# Fitting a helical minibinder to a microsporidian dUTPase

How does a small helical protein grip a surface that is greasy in some places and polar in others? That was the chemical problem at this site on deoxyuridine 5'-triphosphate nucleotidohydrolase from Microsporidia. Aromatic and aliphatic side chains lay beside amides, charges and exposed backbone, and any polar group that gave up its water would need a new partner.

The target sequence was: MTVSEIRVRKINPRAKIPKRQSEGAAGYDIHSVESGRIPPNGRKSVRTGLAWDVPQSVVGLVFGRSGLALRNWIEVVETCVHPGEDKELVITLVNNGREVFEYEESSRIAQLVFVPVLSCEIDLVESLDLTERGCLGFGSTGMK

The 72-residue binder started as: MEELYRARDLIQIKLNAWAKRYPQQAKTLYSFYRDFRTLIIIIGAQPDPKLKAAQAKELREVMDAVIAVGNQ

Backbone model:
């Protein structure tokens, strides 16, 4: 049921380890390892100082934070953490507001949600079993 | 979960009205609305009913706050 652990490595000693805000939170806070400024209509790739080693059965999805969206008009560019990657997670922020957005070291800039990913074999069939099983014991009046 | 679907629909209506007045800032809100839809799907797939209820409650609280800002 539960993935036992997901490993993370600090590339930068000042990086913060993600924490859930509460037991009911779906995601983990992602922090900037640096300070910076993003002018209106600008964008910036923000370092987190963390590299992730997620299991082959898991992907990490990156989402924006409501506070940054509603107060500062900050959009988080879609990204995720794939199994087998050993590189720093970098979050690109876009400032759609009219004021300069400033962030500091340890500012919360995004959130990360882990979801299971299944590897399934696709089996091409001519018909689905329900109709074939249902043909027993009645006439041929039904059409698939 | 039904309250999350209602909040999603209400947010969409308010966002569409906002986008007419603030088209540049609306880009952020459309991105965030997509995030809400994705999170509703993820929470709906949670097999542990206690955790599902807790996650749904927290997401609903965020969505309610968004709706309240739109009403001002």
């Amino acid at each position: 049921m539960t993935v036992s652990e997901i490993r993370v490595r600090k590339i930068n000693p000042r990086a913060k380890i993600p924490k859930r805000q509460s037991e009911g939170a779906a995601g983990y806070d992602i922090h900037s390892v640096e300070s910076g400024r993003i002018p209106p209509n600008g964008r910036k790739s923000v370092r987190t100082g963390l590299a992730w080693d997620v299991p082959q059965s898991v992907v990490g999805l990156v989402f924006g934070r409501s506070g940054l969206a509603l107060r500062n008009w900050i959009e988080v560019v879609e990204t995720c953490v794939h199994p087998g990657e050993d590189k720093e997670l970098v979050i690109t922020l876009v400032n759609n507001g009219r004021e300069v957005f400033e962030y500091e070291e340890s500012s919360r800039i995004a959130q990360l949600v882990f979801v299971p990913v299944l590897s399934c074999e696709i089996d091409l069939v001519e018909s689905l079993d329900l109709t074939e099983r249902g043909c027993l014991g009645f006439g041929s009046t039904g059409m698939k | 979960m039904e309250e999350l679907y209602r909040a999603r629909d209400l947010i969409q209506i308010k966002l569409n009205a906002w986008a007419k007045r603030y088209p540049q800032q609306a880009k952020t809100l459309y991105s965030f609305y997509r995030d809400f839809r994705t999170l509703i799907i993820i929470i709906g797939a949670q097999p542990d009913p206690k955790l599902k209820a807790a996650q749904a409650k927290e997401l609903r609280e965020v969505m309610d706050a968004v709706i309240a800002v739109g009403n001002q």

Every structure and outcome here was a computer prediction, and none was measured. A script chose the substitutions, one per candidate, and made each in the best binder so far, which I'll call the template.

At the start, the binder's second helix supplied most of the interface, running from the target's Asn41, Asn96 and Trp73 to a hydrophobic patch around its Phe63. The first and third helices added contacts along the sides.

## The Phe63 patch and the polar rim

The first candidate changed Ile42 to Glu, which appeared strongly detrimental to predicted binding. The isoleucine had nestled against the target's Phe63, Val113 and Val115. With glutamate, the model could no longer place the binder reliably. Burying a carboxylate among those side chains would cost it its water and offer nothing in return, which was the likely trouble.

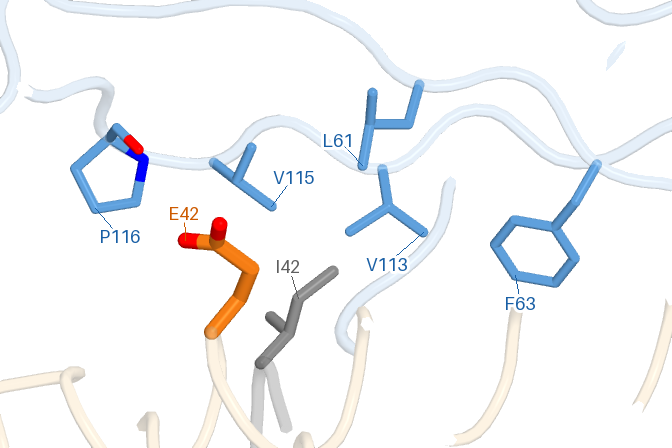
Ile42 to Glu is shown near target Phe63, Val113 and Val115, with the old side chain gray, the new one orange and target residues blue. Only one of the repeated predictions is pictured each time, with dashes for its possible hydrogen bonds; the text goes by what most predictions agree on, which may be fewer bonds.

Relative to the template, Gln24 to Ile seemed to disfavor complex formation in the model. At the other end of the helix, the glutamine had hydrogen-bonded to the target's Asn41 and Asn96. Isoleucine, whose side chain cannot make such bonds, kept no consistent contact. I took this to mean that the two target amides called for a polar partner.

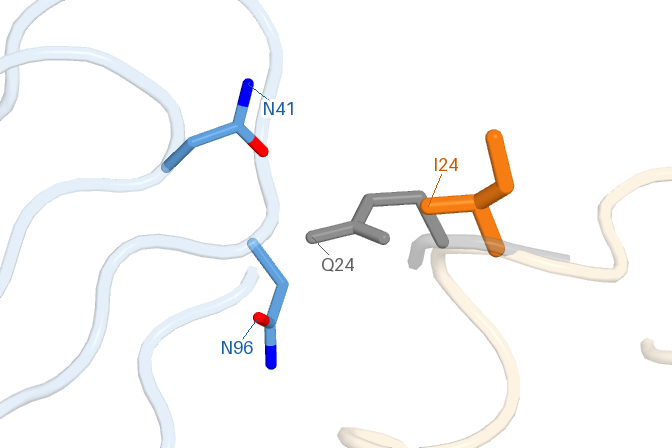
Gln24 to Ile is shown with target Asn41 and Asn96.

The Lys27 to Thr variant was predicted to bind less tightly than the template. The lysine had only grazed the target's Glu75 and Asn96, yet its replacement left the binding arrangement uncertain. Such light contacts explained little. Perhaps the positive charge had helped near that glutamate, or the beta-branched threonine sat poorly in a helix.

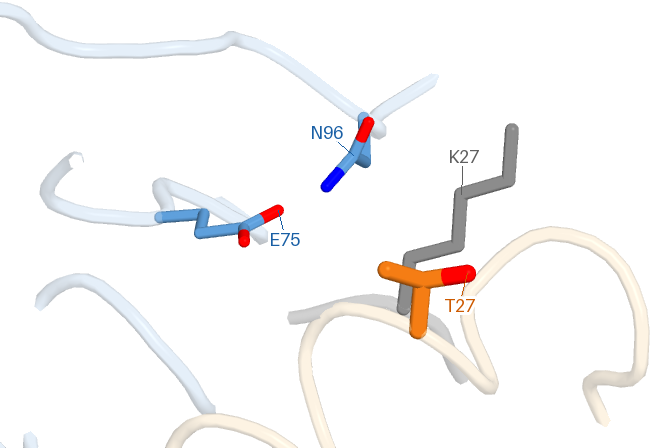
Lys27 to Thr is shown with target Glu75 and Asn96.

## Around Ser66, Asn96 and Trp73

The Val62 to Phe substitution reduced the computed affinity. This valine, on the binder's third helix, had just brushed the target's Ser66, and the phenylalanine version gave no dependable model of the complex. A large, rigid ring may simply have lacked room there.

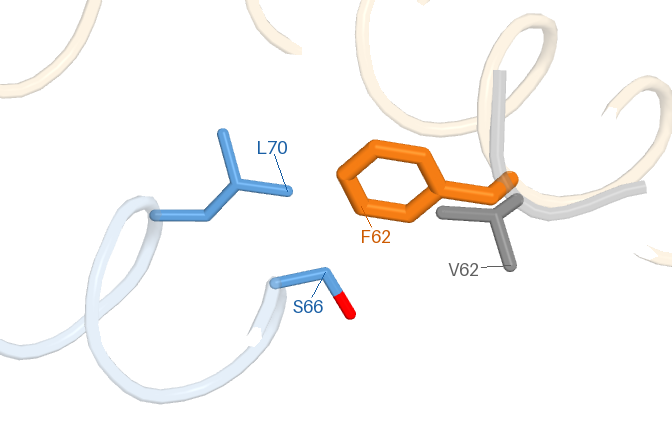
Val62 to Phe is shown with target Ser66 and Leu70.

Gln24 to His appeared inconsequential for predicted binding. Histidine kept the hydrogen bond to the target's Asn41 and still lay against its Asn96, now bonding to that residue's backbone. Farther off, the binder's Gln55 and Glu58 picked up contacts with target Gly24. The imidazole seemed a fair stand-in for an amide, but without an advantage the template kept glutamine.

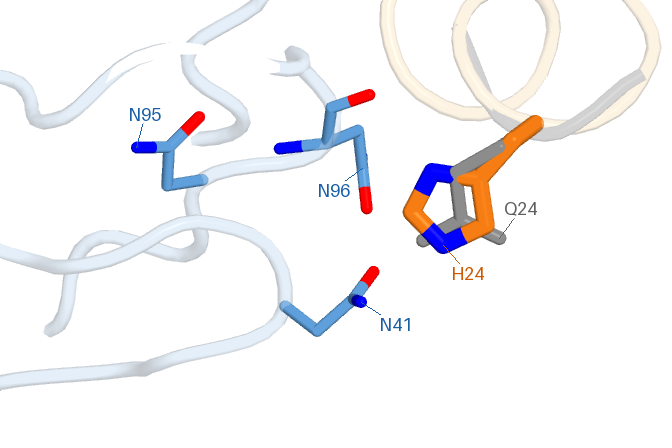
Gln24 to His is shown with target Asn41 and Asn96.

Leu29 to Pro seemed to disfavor the modelled complex heavily. Leucine had rested on the target's Trp73, whereas the proline variant could not be docked with any certainty. Proline lacks the backbone NH that a helix needs, so the damage probably went beyond one contact and distorted the main binding helix.

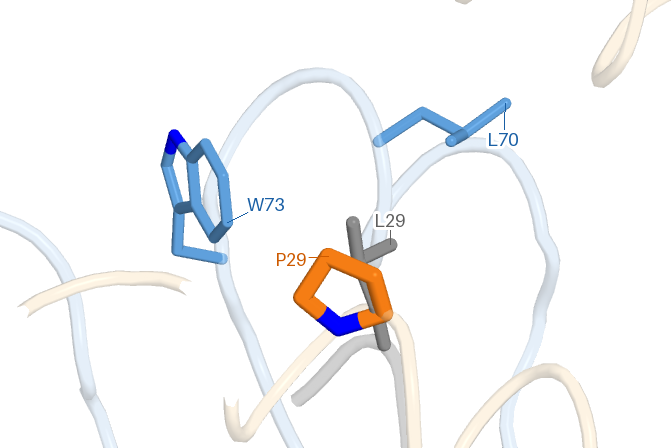
Leu29 to Pro is shown with target Leu70 and Trp73.

The Gln25 to Glu variant was expected to bind more tightly than the template. Glutamine had leaned on the target's Trp73. Glutamate, almost identical in shape, kept that contact and added a salt bridge to target Arg98. The binder's Gln24 lost its hydrogen bond to target Asn96, while its Gln55 and Glu58 gained contacts with target Gly24. The new charge pair was the most plausible source of the gain, and this candidate became the template.

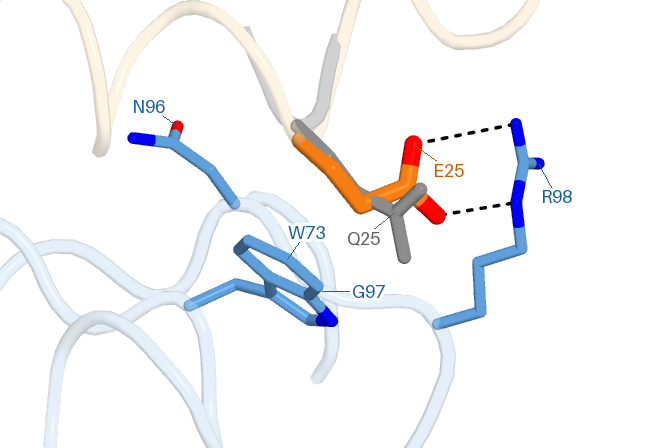
Gln25 to Glu is shown with target Trp73 and Arg98.

The Val62 to Asp substitution was neutral with respect to predicted affinity. Where valine had hardly reached the target's Ser66, aspartate sat against it and formed a hydrogen bond. However, the binder's Gln55 shifted from target Gly24 to Ala26, and its Glu58 lost the backbone bond to that glycine. One hydrogen bond had apparently been traded for another, and valine stayed.

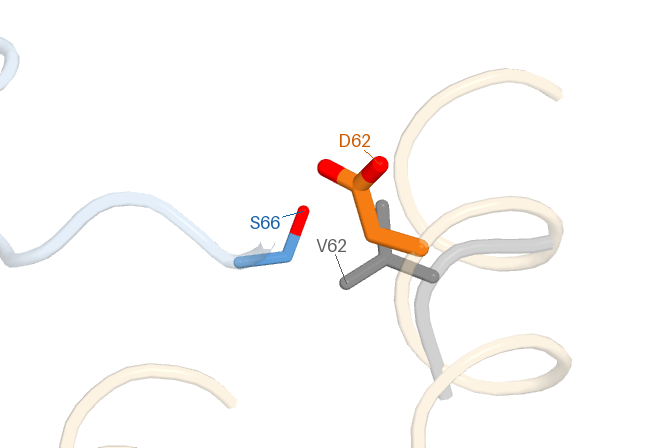
Val62 to Asp is shown with target Ser66.

## The rim at Asn41 and Arg98

Gln24 to Asn appeared beneficial to binding in the prediction. In the current template, glutamine touched the target's Asn96 but hydrogen-bonded only to its Asn41. Asparagine, one carbon shorter, kept both contacts and added a bond to the backbone of Asn96, although binder Val66 slipped off target Leu70. Histidine had made the same bonds on the earlier template without a gain, so the compact amide may also have fitted better. Asn24 joined Glu25 in the template.

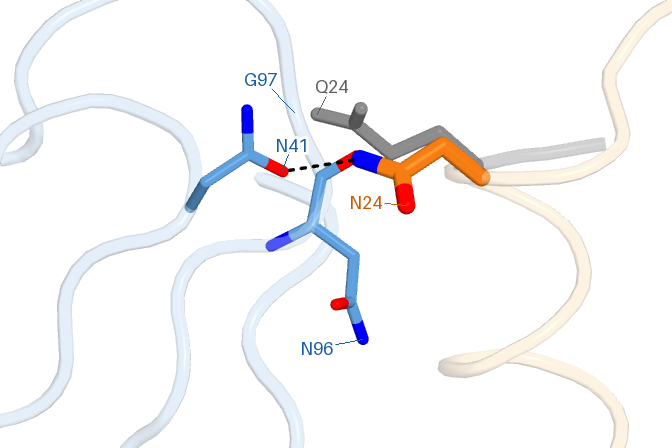
Gln24 to Asn is shown with target Asn41 and Asn96.

Against that new template, Glu25 to His seemed to disfavor the computed complex sharply. Histidine still touched the target's Trp73, but the salt bridge to its Arg98 was gone. The neighboring binder residues loosened too, with Asn24 losing its bond to target Asn41 and Thr28 leaving target Ile74. New contacts from binder Phe32 and Val66 to target Leu70 evidently did not compensate.

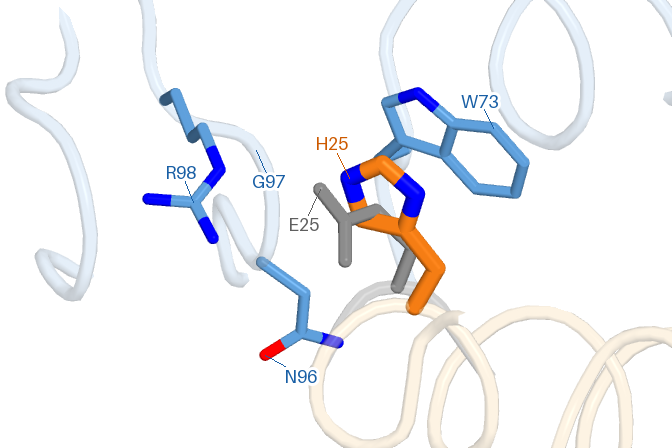
Glu25 to His is shown with target Trp73 and Arg98.

## The middle of the binding helix and its neighbors

The Asp35 to Glu variant was modelled as binding less tightly than the template. Both acids lay against the target's Phe63 and hydrogen-bonded to the backbone of its Gly64, so the contacts did not explain the difference. Possibly the longer side chain had to give up more freedom to make the same bond.

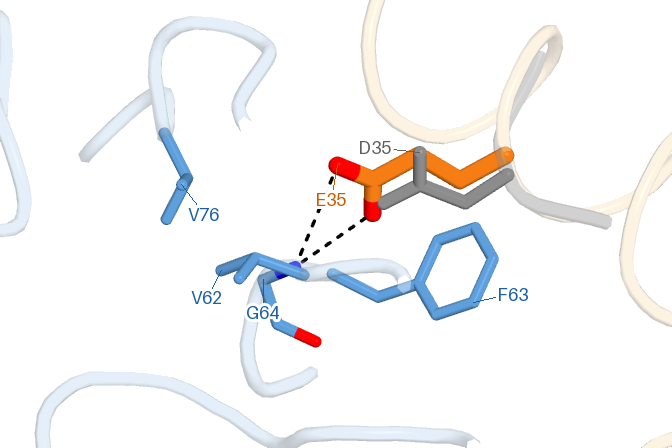
Asp35 to Glu is shown with target Phe63 and Gly64.

The Thr28 to Phe substitution greatly reduced predicted affinity. Threonine had done two jobs, fitting against the target's Ala69, Trp73 and Ile74 while hydrogen-bonding to its Asn96 and the Trp73 backbone. Phenylalanine touched more target residues, including Glu75, but made neither bond. The binder's Asn24 also lost both of its hydrogen bonds, and its Trp18 moved from target Trp73 to Leu70. The ring seemed to have pried a polar network apart.

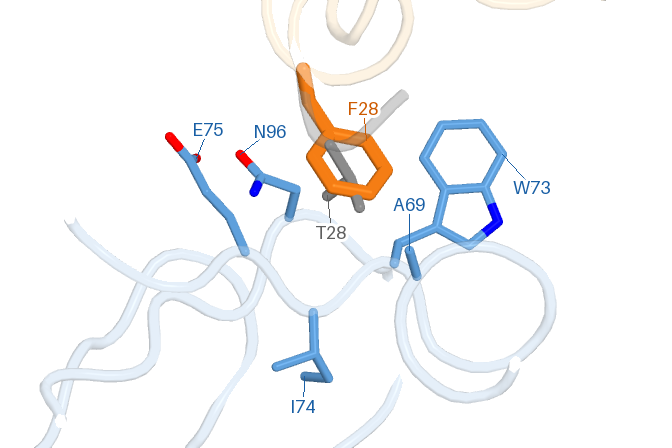
Thr28 to Phe is shown with target Ala69, Trp73, Ile74, Glu75 and Asn96.

Glu25 to Thr appeared detrimental to modelled binding. Threonine preserved the contact with the target's Trp73 but had no charge to pair with its Arg98. Glutamine, histidine and threonine had now each touched the tryptophan and each fared worse than glutamate, which pointed to the salt bridge as the distinguishing feature.

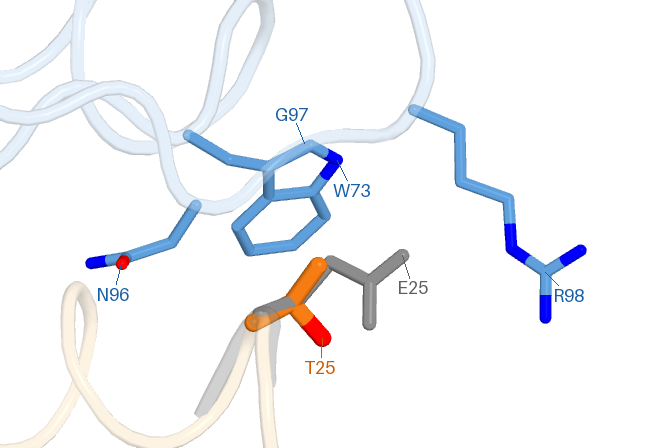
Glu25 to Thr is shown with target Trp73 and Arg98.

## The flanks of Trp73 and Leu70

Leu29 to Phe seemed, in the model, to disfavor complex formation by a wide margin. The ring kept leucine's contact with the target's Trp73 and reached its Leu70, as did binder Val66 and Val69. But the binder's Asn24, Phe32 and Val62 lost packing against target Asn96, Gly64 and Ser66, respectively. I read that as a stiff side chain nudging the binder out of its seat.

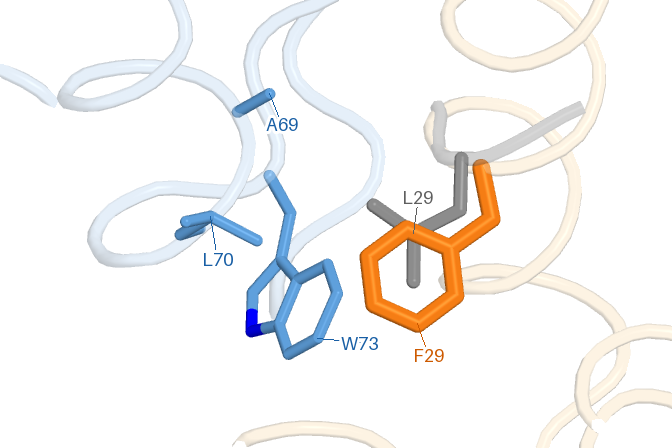
Leu29 to Phe is shown with target Leu70 and Trp73.

The Asn24 to Tyr variant was predicted to bind far less tightly than the template. Tyrosine still hydrogen-bonded to the target's Asn41, but it gave up Asn96 and lay against Arg98. Along the helix, binder Thr28 came away from target Ile74, and binder Phe32 from target Gly64 and Arg65. Polarity alone was apparently not enough when the side chain was this large.

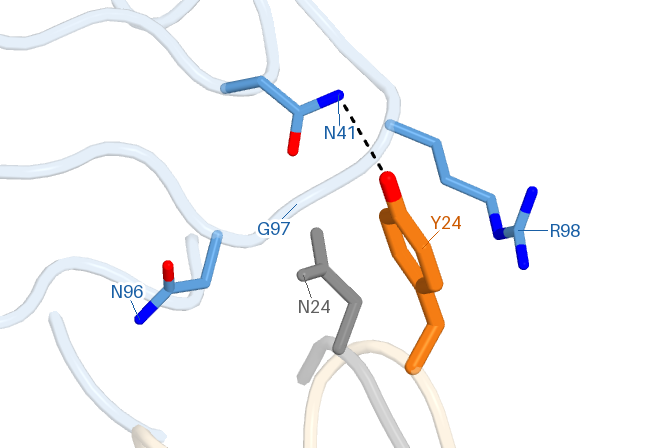
Asn24 to Tyr is shown with target Asn41, Asn96 and Arg98.

The Leu29 to Met substitution was neutral for computed affinity. Like phenylalanine, methionine added the target's Leu70 to the existing Trp73 contact, but this time nothing was lost elsewhere, and binder Thr28 also reached target Glu75. A flexible chain presumably adapted where a ring could not. The extra contacts brought no clear benefit, so leucine remained.

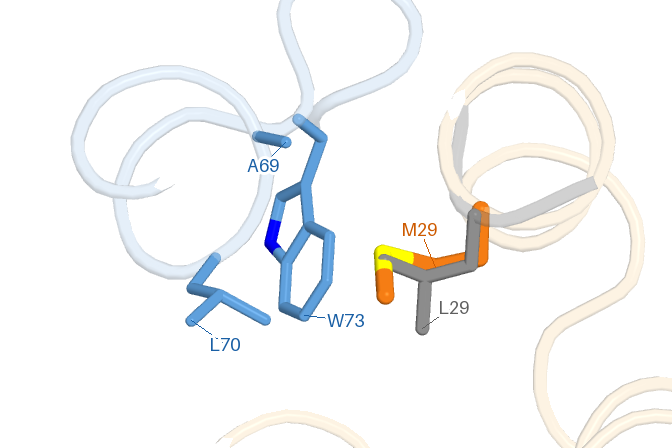
Leu29 to Met is shown with target Leu70 and Trp73.

Gly70 to Val appeared highly beneficial to predicted binding, and it entered the template. Neither residue, on the binder's third helix, made a lasting contact with the target. Binder Val66 regained target Leu70, and binder Val62 left target Ser66, but the same exchange had occurred in poorer candidates, so the contacts did not account for the gain. Replacing a flexible glycine may have steadied the helix or improved the binder's own packing.

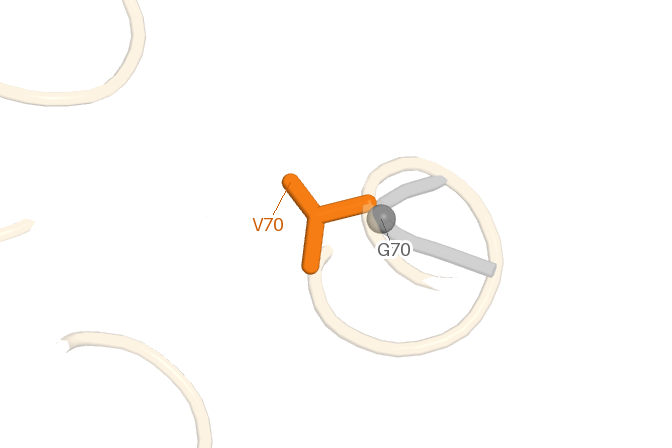
Gly70 to Val is shown, with no target residue near enough to be drawn.

## What this surface asked for

That candidate was the best overall, carrying Gln24 to Asn, Gln25 to Glu and Gly70 to Val. It was predicted to bind far better than the starting design, and its interface was modelled with confidence.

Its sequence was: MEELYRARDLIQIKLNAWAKRYPNEAKTLYSFYRDFRTLIIIIGAQPDPKLKAAQAKELREVMDAVIAVVNQ

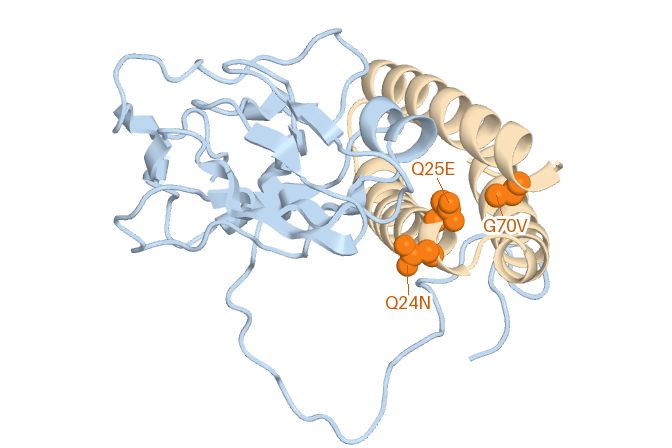
The whole final complex is shown with the target pale blue, the binder pale orange and the side chains that differ from the start as orange spheres.

The predictions favored a second helix that was polar at one end and hydrophobic at the other. They preferred a compact amide at binder position 24 for the target's Asn41 and Asn96, and glutamate at 25 for its Arg98. Lysine did better than threonine at 27, and a small hydroxyl side chain suited 28. Position 29 took leucine or methionine against target Trp73. Around target Phe63, aspartate was preferred at binder position 35 and hydrophobic isoleucine at 42.

The binder's Trp18, Ser31, Phe32, Thr38, Leu39, Gln55, Glu58 and Val66 also carried contacts, although none was varied. On the third helix, position 62 tolerated valine or aspartate, and valine was favored over glycine at 70, away from direct contact.

The predictions argued against a charge in the hydrophobic patch, proline within the binding helix, loss of the salt bridge, and a greasy side chain facing the two target asparagines. They also disfavored large aromatic rings at binder positions 24, 28, 29 and 62, even where a ring touched more of the target.